Residue-level edits to a minibinder against a bacterial tRNA-specific adenosine deaminase

A binder for this site had to satisfy two kinds of chemistry at once. The target, bacterial tRNA-specific adenosine deaminase, converts adenosine to inosine in transfer RNA. The surface considered here is built mostly from helices, on which greasy side chains lie among lysines and glutamates. Oily groups must be covered without burying unpaired charge, and each charged group of the binder must meet its opposite rather than its like. No laboratory measurement supports what follows: the structures and the outcomes alike were computed.

Target sequence: MAIALLEAEKAFKIWEVPIGAVLVREGRMISKAHNMCESLNDPTAHAEMLIIRDGASILNNWRLKDCTIYVTKEPCIMCAGAMINARIYRIVYGCSDKKGGAVHSLYHLLNDERLNHQVLVTKGVMENECSSILREFFTKLRYR
Starting binder, a minibinder of 87 residues: SLAELADRLLDLFSQGLANPGGQEELIRQLRELVRGSGAPRAEEAMERAARLFRQFEASDDPAERERIAAQLYRIYREILDEMRRAQ

Structure prediction before any mutation:
């Protein structure tokens, strides 16, 4: 999670929503990224989407089984769906997303047994740090 | 400038957590960076980070590495805040 938070710090520096993510396989970091929606003019350029795409390229496989995603904020519907499609083994996230969180807050997409794949979930890791960087960002954005 | 120092600080911490080999060179670069900032409390925090980077490299316990990494992120924030105060 600390590496994902440092990616979030990079996003903050360029006025992107400070969300970072890391893809890990067998204890080894495969890819890392942060939110790039504003920089790329791309509504799908979430940290999770970037590490999934980059990770698939690096591993030469669109199925990312045995991979764990660390992300600083609870995934949205799009990213949760991408994790299911990529066969991600486990996700670890920091703080909840009351407005758009698809893992626990609004929906329970990653453990829905009707789907052909489920993702193990660990939440609350470095939760205070993950929520603090977001509060700091939106406070400073208000005064921009 | 502070912006260049802050960028380099973020890069060094990111490198140290992502690639734990070569920590003595990383620590040397951190010391040089922090001493150039003129912030005495940042130097104290940097020395705590140096010990933790060595422990991080030496550890083969995933739970211990996670705890050390969390401490290093918090020290990164301390150093950054002290460098800002020295402006």
């Amino acid at each position: 999670m600390a590496i994902a938070l440092l990616e979030a710090e990079k996003a903050f520096k360029i006025w992107e929503v400070p969300i970072g993510a890391v893809l890990v396989r067998e204890g080894r970091m495969i890819s890392k990224a942060h939110n790039m929606c504003e920089s790329l003019n791309d509504p799908t350029a979430h940290a999770e989407m970037l590490i999934i795409r980059d990770g698939a390229s690096i591993l030469n496989n669109w199925r990312l089984k045995d991979c764990t995603i660390y992300v600083t904020k609870e995934p949205c519907i799009m990213c949760a769906g991408a994790m299911i499609n990529a066969r991600i083994y486990r996700i670890v996230y920091g703080c909840s997303d009351k407005k758009g969180g698809a893992v626990h807050s609004l929906y329970h997409l990653l453990n829905d047994e009707r789907l052909n794949h489920q993702v193990l979930v660990t939440k609350g890791v470095m939760e205070n740090e993950c929520s603090s960087i977001l509060r700091e960002f939106f406070t400073k954005l208000r005064y921009r | 400038s502070l912006a260049e120092l802050a960028d380099r600080l973020l890069d060094l911490f990111s490198q140290g957590l992502a690639n734990p080999g070569g920590q003595e060179e990383l620590i040397r670069q951190l010391r040089e960076l922090v001493r150039g900032s003129g912030a005495p409390r940042a130097e104290e925090a940097m020395e705590r980070a140096a010990r933790l980077f060595r422990q991080f490299e030496a550890s083969d316990d995933p739970a211990e590495r996670e705890r050390i990494a969390a401490q290093l992120y918090r020290i990164y924030r301390e150093i950054l805040d002290e460098m800002r105060r020295a402006q």

In the starting model, the binder's first and fourth helices met the target. From the first, Leu10, Phe13 and Leu17 covered target residues Ile3 and Leu6, while Asp7 paired with target Lys13. From the fourth, Tyr73 and Tyr76 lay against target Leu6 and Glu9, and Arg74 and Arg77 faced target glutamates. Each candidate below was compared with the best design so far.

The first candidate was A6W + D7S, in the first helix. Ala6 had no lasting contact with the target, whereas Asp7 packed against target Lys13 and formed a salt bridge with it. In the A6W + D7S variant, the predicted bond with the target was stronger than in the starting design, and both edits were carried forward. Trp6 now covered target Phe12 and Lys13, and Ser7 kept a hydrogen bond to Lys13. The large aromatic surface probably helped, although the two edits were not separated. Tyr76 also gained a hydrogen bond to target Glu9.

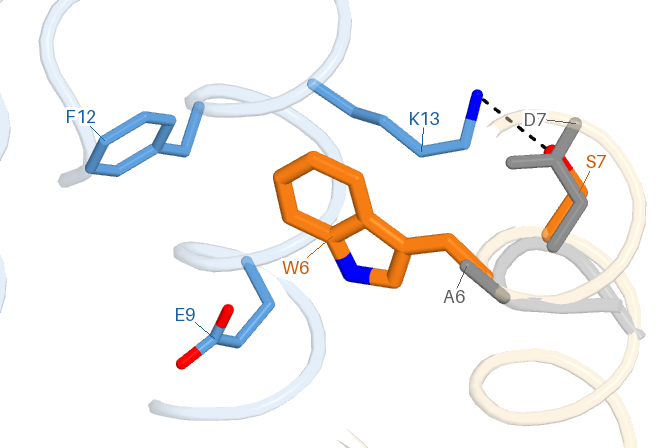
A6W + D7S beside target Glu9, Phe12 and Lys13, with the old side chains in gray, the new ones in orange and the target's residues in blue. In every panel, a dashed line is a polar contact in that particular model; the description keeps to bonds found in a majority of the models.

The next candidate, Y76S + L80M, lay in the fourth helix. Tyr76 packed on target Leu6 and Glu9 and hydrogen-bonded to Glu9; Leu80 only grazed Glu9. Following Y76S + L80M, this binder was predicted to bind the target far more weakly, and the best design so far was retained. The model gave no trustworthy placement, so no new contacts could be read. Serine is much smaller than tyrosine and lacks its ring, a likely but unisolated cause.

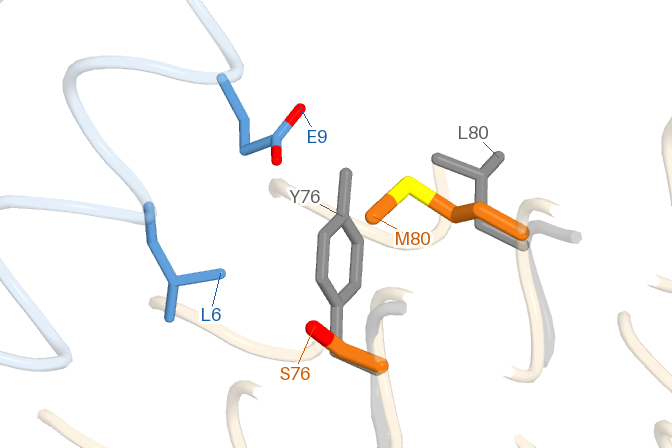
Y76S + L80M, with target Leu6 and Glu9.

Y73L + R84K came next, also in the fourth helix. Tyr73 packed on target Leu5, Leu6, Glu9, Met126 and Glu129 and hydrogen-bonded to Glu9. Arg84 formed a salt bridge with target Glu136, though it also sat near the like-charged Lys140. In silico, the Y73L + R84K variant's affinity declined greatly relative to the best design so far, which stood unchanged. The binding arrangement could not be modelled reliably. Leucine cannot replace tyrosine's hydroxyl, which may have mattered, but the share of each edit is unknown.

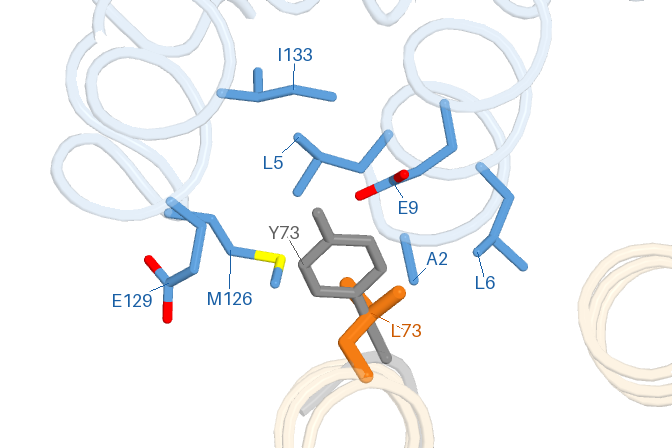
Y73L, with target Ala2, Leu5, Leu6, Glu9, Met126, Glu129 and Ile133.

The candidate S14D + Y73I paired a first-helix edit with another at position 73. Ser14 made only slight contact with target Leu6, Lys10 and Lys32; Tyr73 held the broad contacts just described. In the S14D + Y73I variant, the predicted bond with the target was far weaker than in the best design so far, and neither edit was kept. Again the new contacts were too uncertain to describe. Isoleucine, like leucine, lacks a hydroxyl for Glu9, but the aspartate may have contributed too.

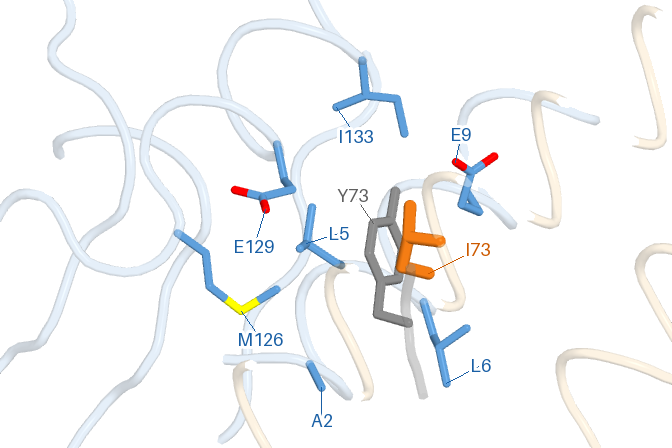
Y73I, with target Ala2, Leu5, Leu6, Glu9, Met126, Glu129 and Ile133.

R84S was tested alone. Arg84, in the fourth helix, bridged target Glu136 while lying close to Lys140. Following R84S, this binder was predicted to bind the target far more weakly, so arginine stayed. No dependable pose emerged. Serine is short and uncharged and cannot form a salt bridge with Glu136; that loss probably outweighed any relief from the nearby lysine.

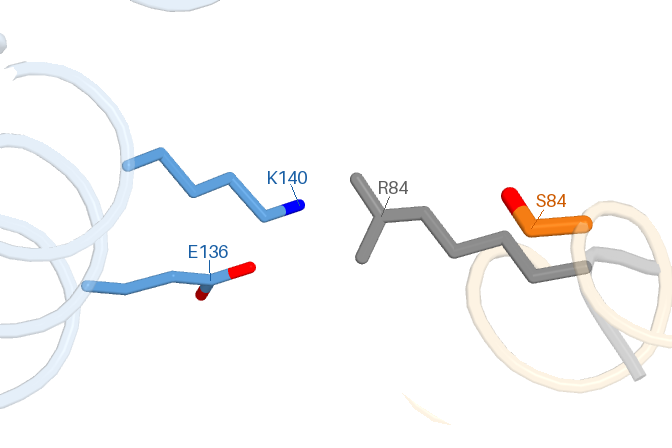
R84S, with target Glu136 and Lys140.

Three tyrosines made up the candidate L10Y + R77Y + L80Y. Leu10, in the first helix, packed on target Glu9 and Lys10. In the fourth, Arg77 formed salt bridges with target Glu9 and Glu136, and Leu80 brushed Glu9. In silico, the L10Y + R77Y + L80Y variant's affinity fell far below that of the best design so far, which remained in place. Its interface was not predicted with confidence. Replacing Arg77 removed a positive charge facing two glutamates, a plausible cost that this combined test cannot isolate.

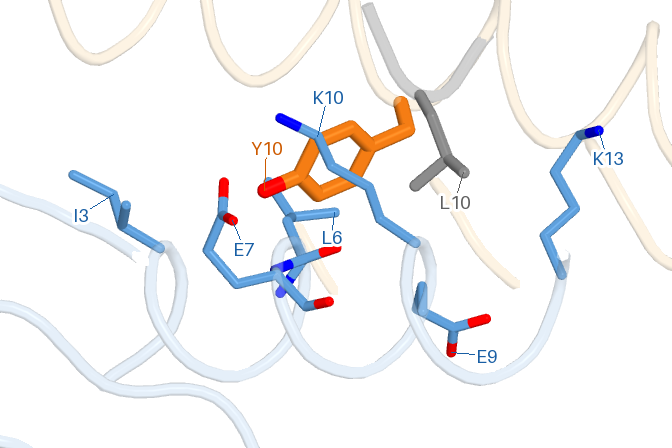
L10Y, the variant laid onto the earlier design's pose, with target Ile3, Leu6, Glu7, Glu9, Lys10 and Lys13.

The candidate L10F + S14E + A70R changed two first-helix residues and one in the fourth. Leu10 covered target Glu9 and Lys10, Ser14 lightly met Leu6, Lys10 and Lys32, and Ala70 packed on Met126. In the L10F + S14E + A70R variant, the predicted bond with the target was far weaker than in the best design so far, and all three edits were dropped. Where the new side chains would settle remained unclear. Arginine is much bulkier than alanine and may have fitted poorly beside Met126, but any of the three could be responsible.

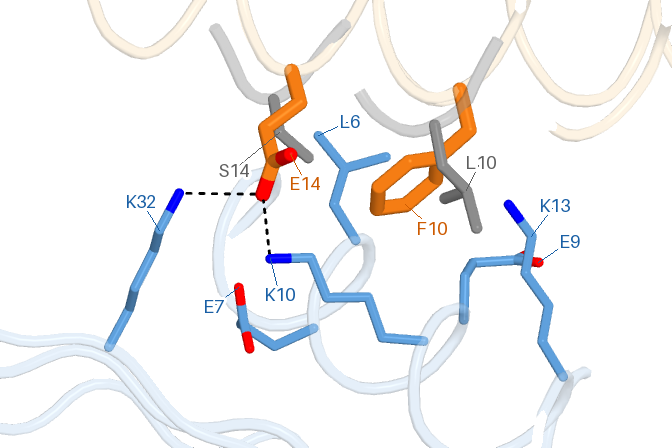
L10F + S14E, with target Leu6, Glu7, Glu9, Lys10, Lys13 and Lys32.

A18E was a single edit near the end of the first helix, where Ala18 packed on target Met29. Following A18E, this binder was predicted to bind the target more strongly, and the glutamate was carried forward. Glu18 packed on target Ile3, Met29 and Lys32 and formed a salt bridge with Lys32, though it also came near the like-charged Glu7. The opposite charge offered to Lys32 probably explains the gain.

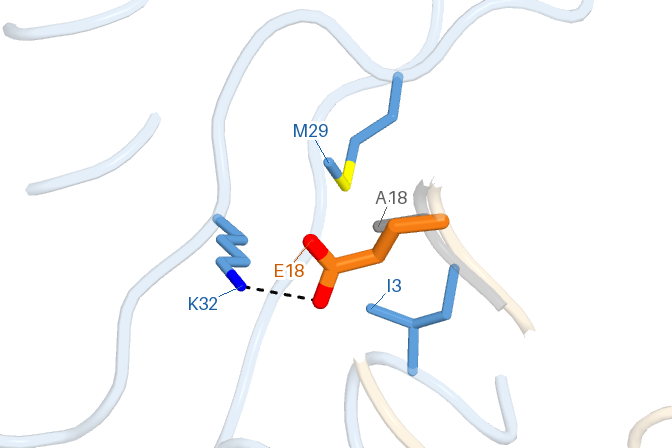
A18E, with target Ile3, Met29 and Lys32.

The candidate L17H + E18R + Y76E altered three contact residues. Leu17 packed on target Ala2 and Ile3; Glu18 held its salt bridge with Lys32; Tyr76 packed on Leu6 and Glu9 and hydrogen-bonded to Glu9. In silico, the L17H + E18R + Y76E variant's affinity declined greatly relative to the best design so far, which was left as it was. No credible set of contacts resulted. Arg18 would bring positive charge towards Lys32 and Glu76 negative charge towards Glu9, so repulsion is a reasonable suspicion.

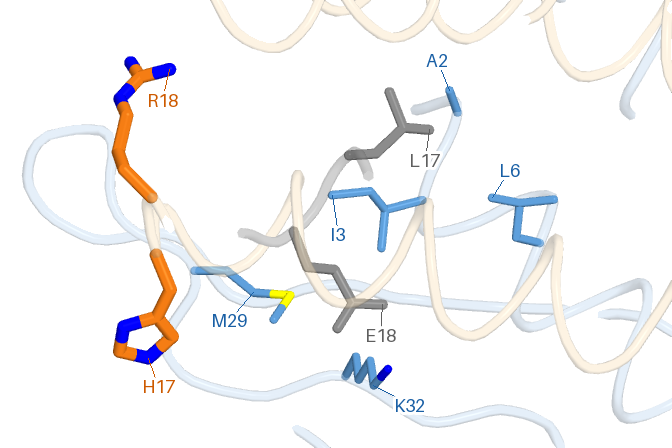
L17H + E18R, the variant laid onto the earlier design's pose, with target Ala2, Ile3, Leu6, Met29 and Lys32.

F13H + E66Y + A69P followed. Phe13, in the first helix, packed on target Leu6. In the fourth, Glu66 made marginal contact with Tyr70 and Ala69 with Ala2, both on the target. In the F13H + E66Y + A69P variant, the predicted bond with the target was far weaker than in the best design so far, and none of the edits was retained. The pose was unreliable. Proline tends to disrupt helices, which may have contributed, as may the more polar histidine beside Leu6.

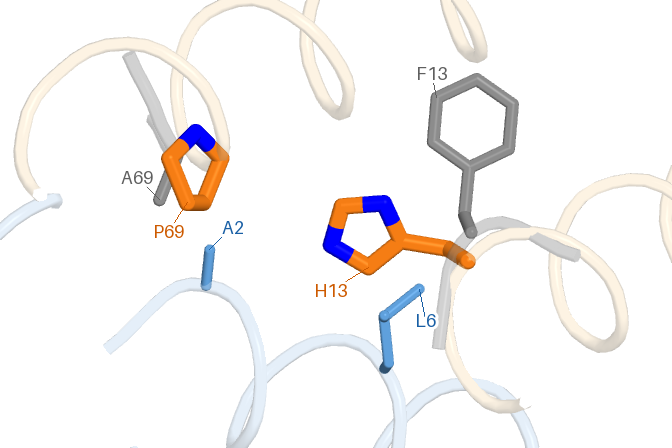
F13H + A69P, with target Ala2 and Leu6.

The candidate E18K + Y76W returned to two earlier positions. Glu18 packed on target Ile3, Met29 and Lys32 and bridged Lys32, while Tyr76 packed on Leu6 and Glu9 with a hydrogen bond to Glu9. Following E18K + Y76W, this binder was predicted to bind the target far more weakly, and Glu18 and Tyr76 both stayed. The model did not commit to a binding mode. Lysine at position 18 would face Lys32 with like charge, a probable penalty, though the tryptophan may share the blame.

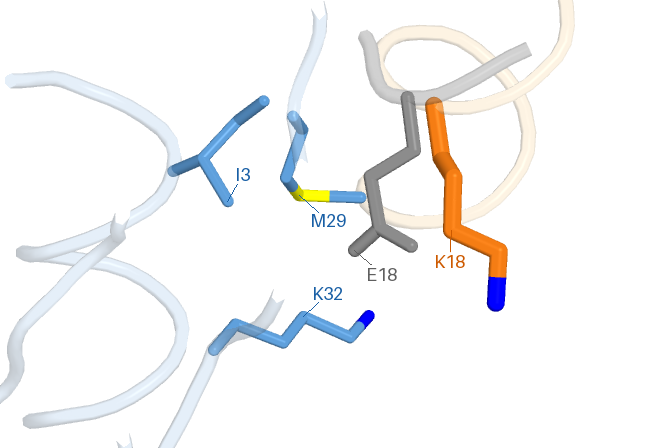
E18K, with target Ile3, Met29 and Lys32.

W6R tested position 6 alone. Trp6 packed on target Lys13. In silico, the W6R variant's affinity declined relative to the best design so far, and tryptophan was kept. Arg6 formed a salt bridge with target Glu9 but came close to the like-charged Lys140. Leu10 gained packing on Leu6, while Tyr76 lost its hydrogen bond to Glu9. The new salt bridge apparently did not repay the lost aromatic surface and the added repulsion.

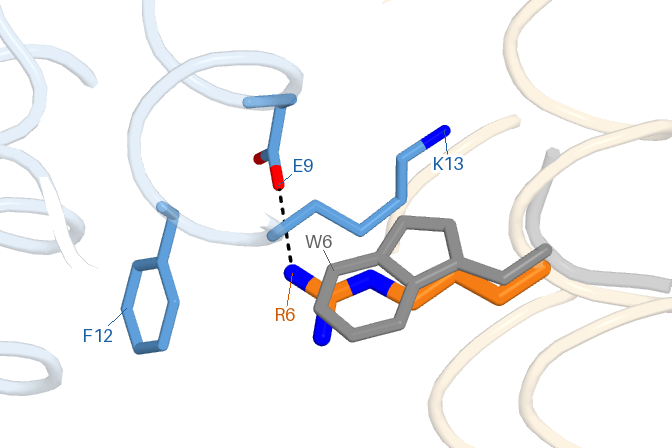
W6R, with target Glu9, Phe12 and Lys13.

D11E lengthened an acidic side chain in the first helix that had no lasting contact with the target. In the D11E variant, the predicted bond with the target was about as strong as in the best design so far, and the edit was not carried forward. Glu11 likewise found no stable partner. With charge retained and no contact altered, little change would be expected.

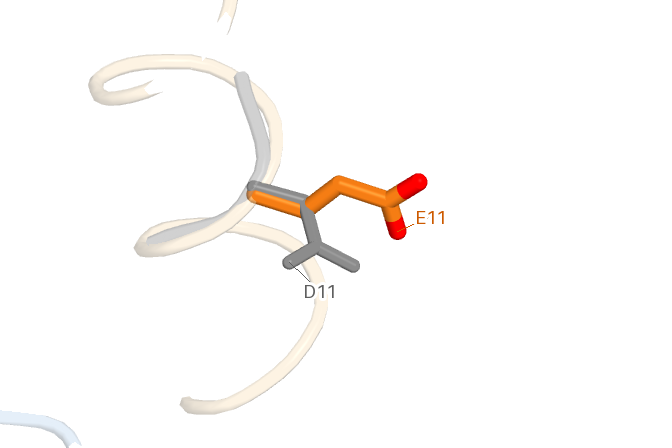
D11E, with no target residue close enough to be drawn.

Y73F removed only the hydroxyl of Tyr73, which packed on target Leu5, Leu6, Glu9, Met126 and Glu129 and hydrogen-bonded to Glu9. Following Y73F, this binder was predicted to bind the target far more weakly, so tyrosine remained. The resulting pose could not be trusted. Because phenylalanine preserves the aromatic ring, the loss points to the hydroxyl and its bond to Glu9.

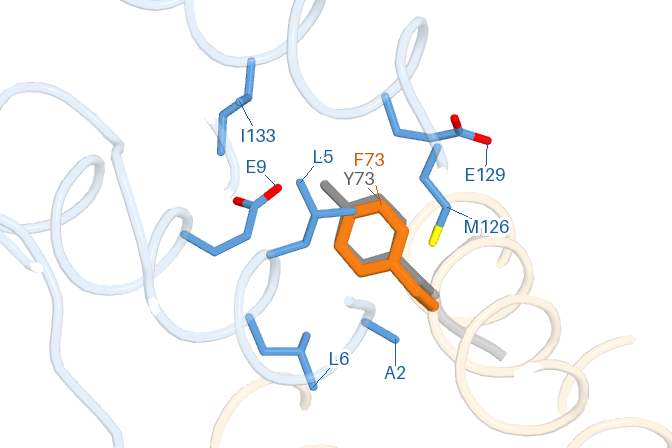
Y73F, with target Ala2, Leu5, Leu6, Glu9, Met126, Glu129 and Ile133.

The candidate A3E + W6E placed two acids in the first helix. Ala3 had only fleeting contact with target Lys13, on which Trp6 packed. In silico, the A3E + W6E variant's affinity fell far below that of the best design so far, and both edits were discarded. Neither glutamate held a steady contact, and Tyr76 lost its hydrogen bond to Glu9. Losing the tryptophan's broad surface is the likeliest cost, though the edits were not separated.

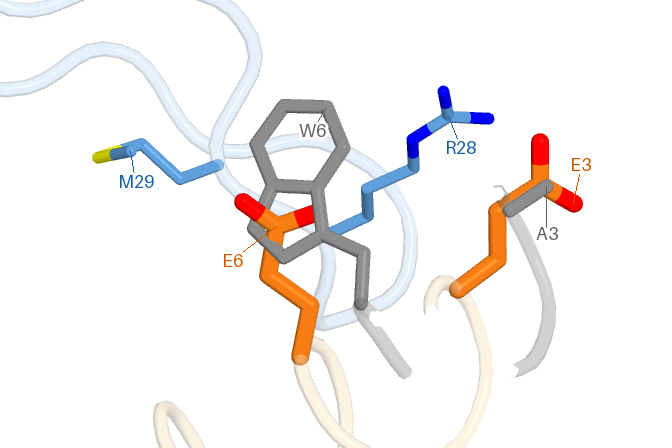
A3E + W6E, the old binder laid onto the new pose, with target Arg28 and Met29.

S14I put an oily side chain where Ser14 had only skimmed target Leu6 and Lys10. In the S14I variant, the predicted bond with the target was weaker than in the best design so far, and serine was retained. Ile14 did pack on Leu6, as Leu10 now did too, but Glu18 lost its packing on Ile3 and Lys32. The bulkier residue seems to have gained local contact at its neighbour's expense.

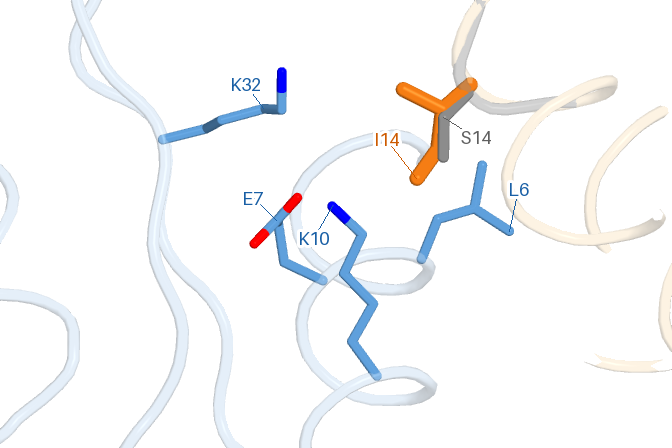
S14I, with target Leu6, Glu7, Lys10 and Lys32.

The candidate S7D + R74H + R84I changed three polar contacts. Ser7 hydrogen-bonded to target Lys13, Arg74 formed a salt bridge with Glu129, and Arg84 formed one with Glu136 while lying near Lys140. Following S7D + R74H + R84I, this binder was predicted to bind the target more weakly, and the best design so far stood. Asp7 formed a salt bridge with Lys13, and His74 packed on and hydrogen-bonded to Glu129, but Ile84 touched nothing steadily. The lost pairing with Glu136 is a likely contributor, not a proven one.

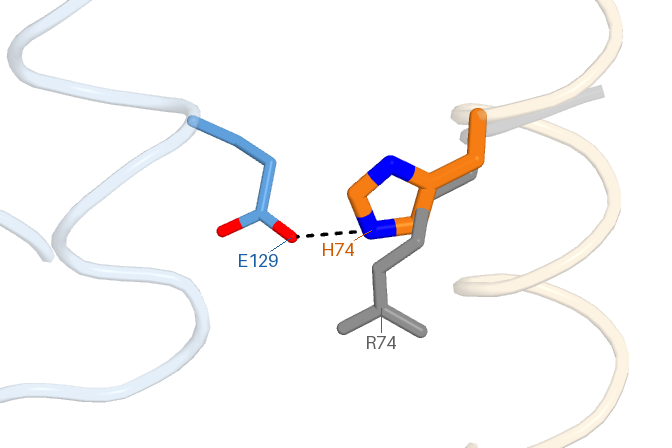
R74H, with target Glu129.

The candidate L10I + G21A + M46Q combined one contact residue with two distant ones. Leu10 packed on target Glu9, Lys10 and Lys13; Gly21, in a loop, and Met46, in the third helix, had no steady contact. In silico, the L10I + G21A + M46Q variant's affinity improved over the best design so far, and all three edits were carried forward. Ile10 kept the same three partners, and Ala21 and Gln46 still met nothing on the target. Glu18 no longer lay close to Glu7, but the contacts do not clearly explain the gain, nor which edit produced it.

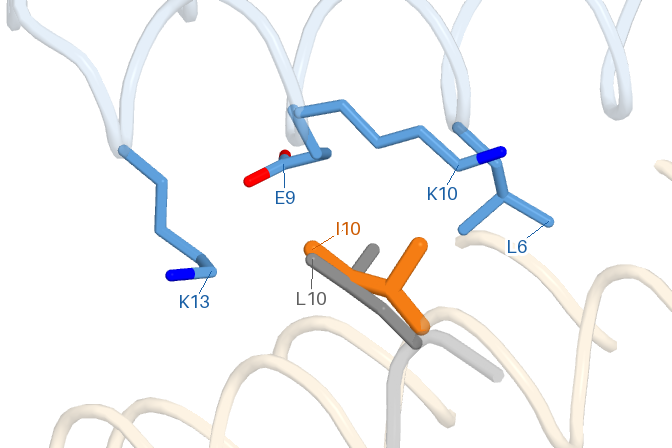
L10I, with target Leu6, Glu9, Lys10 and Lys13.

This candidate was the best overall, with a predicted affinity far better than that of the starting design. It carried A6W, D7S, L10I, A18E, G21A and M46Q.

Final design: SLAELWSRLIDLFSQGLENPAGQEELIRQLRELVRGSGAPRAEEAQERAARLFRQFEASDDPAERERIAAQLYRIYREILDEMRRAQ

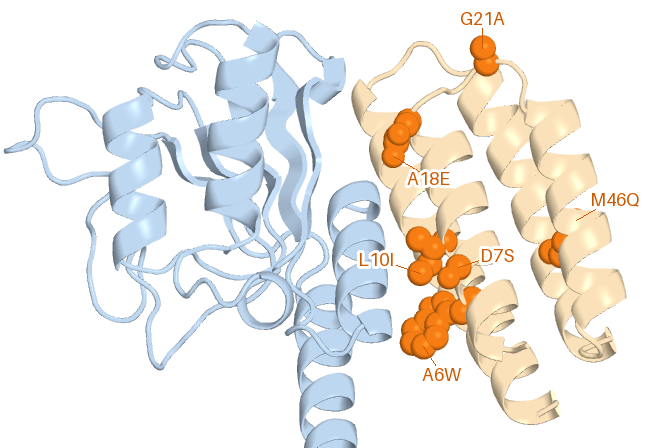
The whole final complex, with the target in pale blue, the binder in pale orange and the side chains that differ from the start as orange spheres.

Taken together, the predictions favor a binder that covers the target's oily patches while matching its charges. Tyr73 appears most demanding: it needs both an aromatic ring and a hydroxyl near Glu9, and even phenylalanine failed there. Tyr76 probably needs similar chemistry, although its replacements always came with other edits. Position 6 favors a broad aromatic such as tryptophan over arginine, and probably over glutamate. Position 18 favors an acid facing Lys32; lysine and arginine there are best avoided, with the caution that both were tested in combinations. Arg84 should remain positively charged and able to reach Glu136, since serine alone was costly; lysine was never tested on its own. Arg74 and Arg77 also face glutamates, but their individual worth was not isolated. Small Ser14 is preferable to isoleucine. Phe13 and Leu17 supply oily cover that is sensibly kept, while position 10 accepted isoleucine within a successful combination. At position 7, both serine and aspartate can engage Lys13, and the choice between them remains open. Above all, a new contact is not enough if it disturbs a neighbouring one or brings like charges together.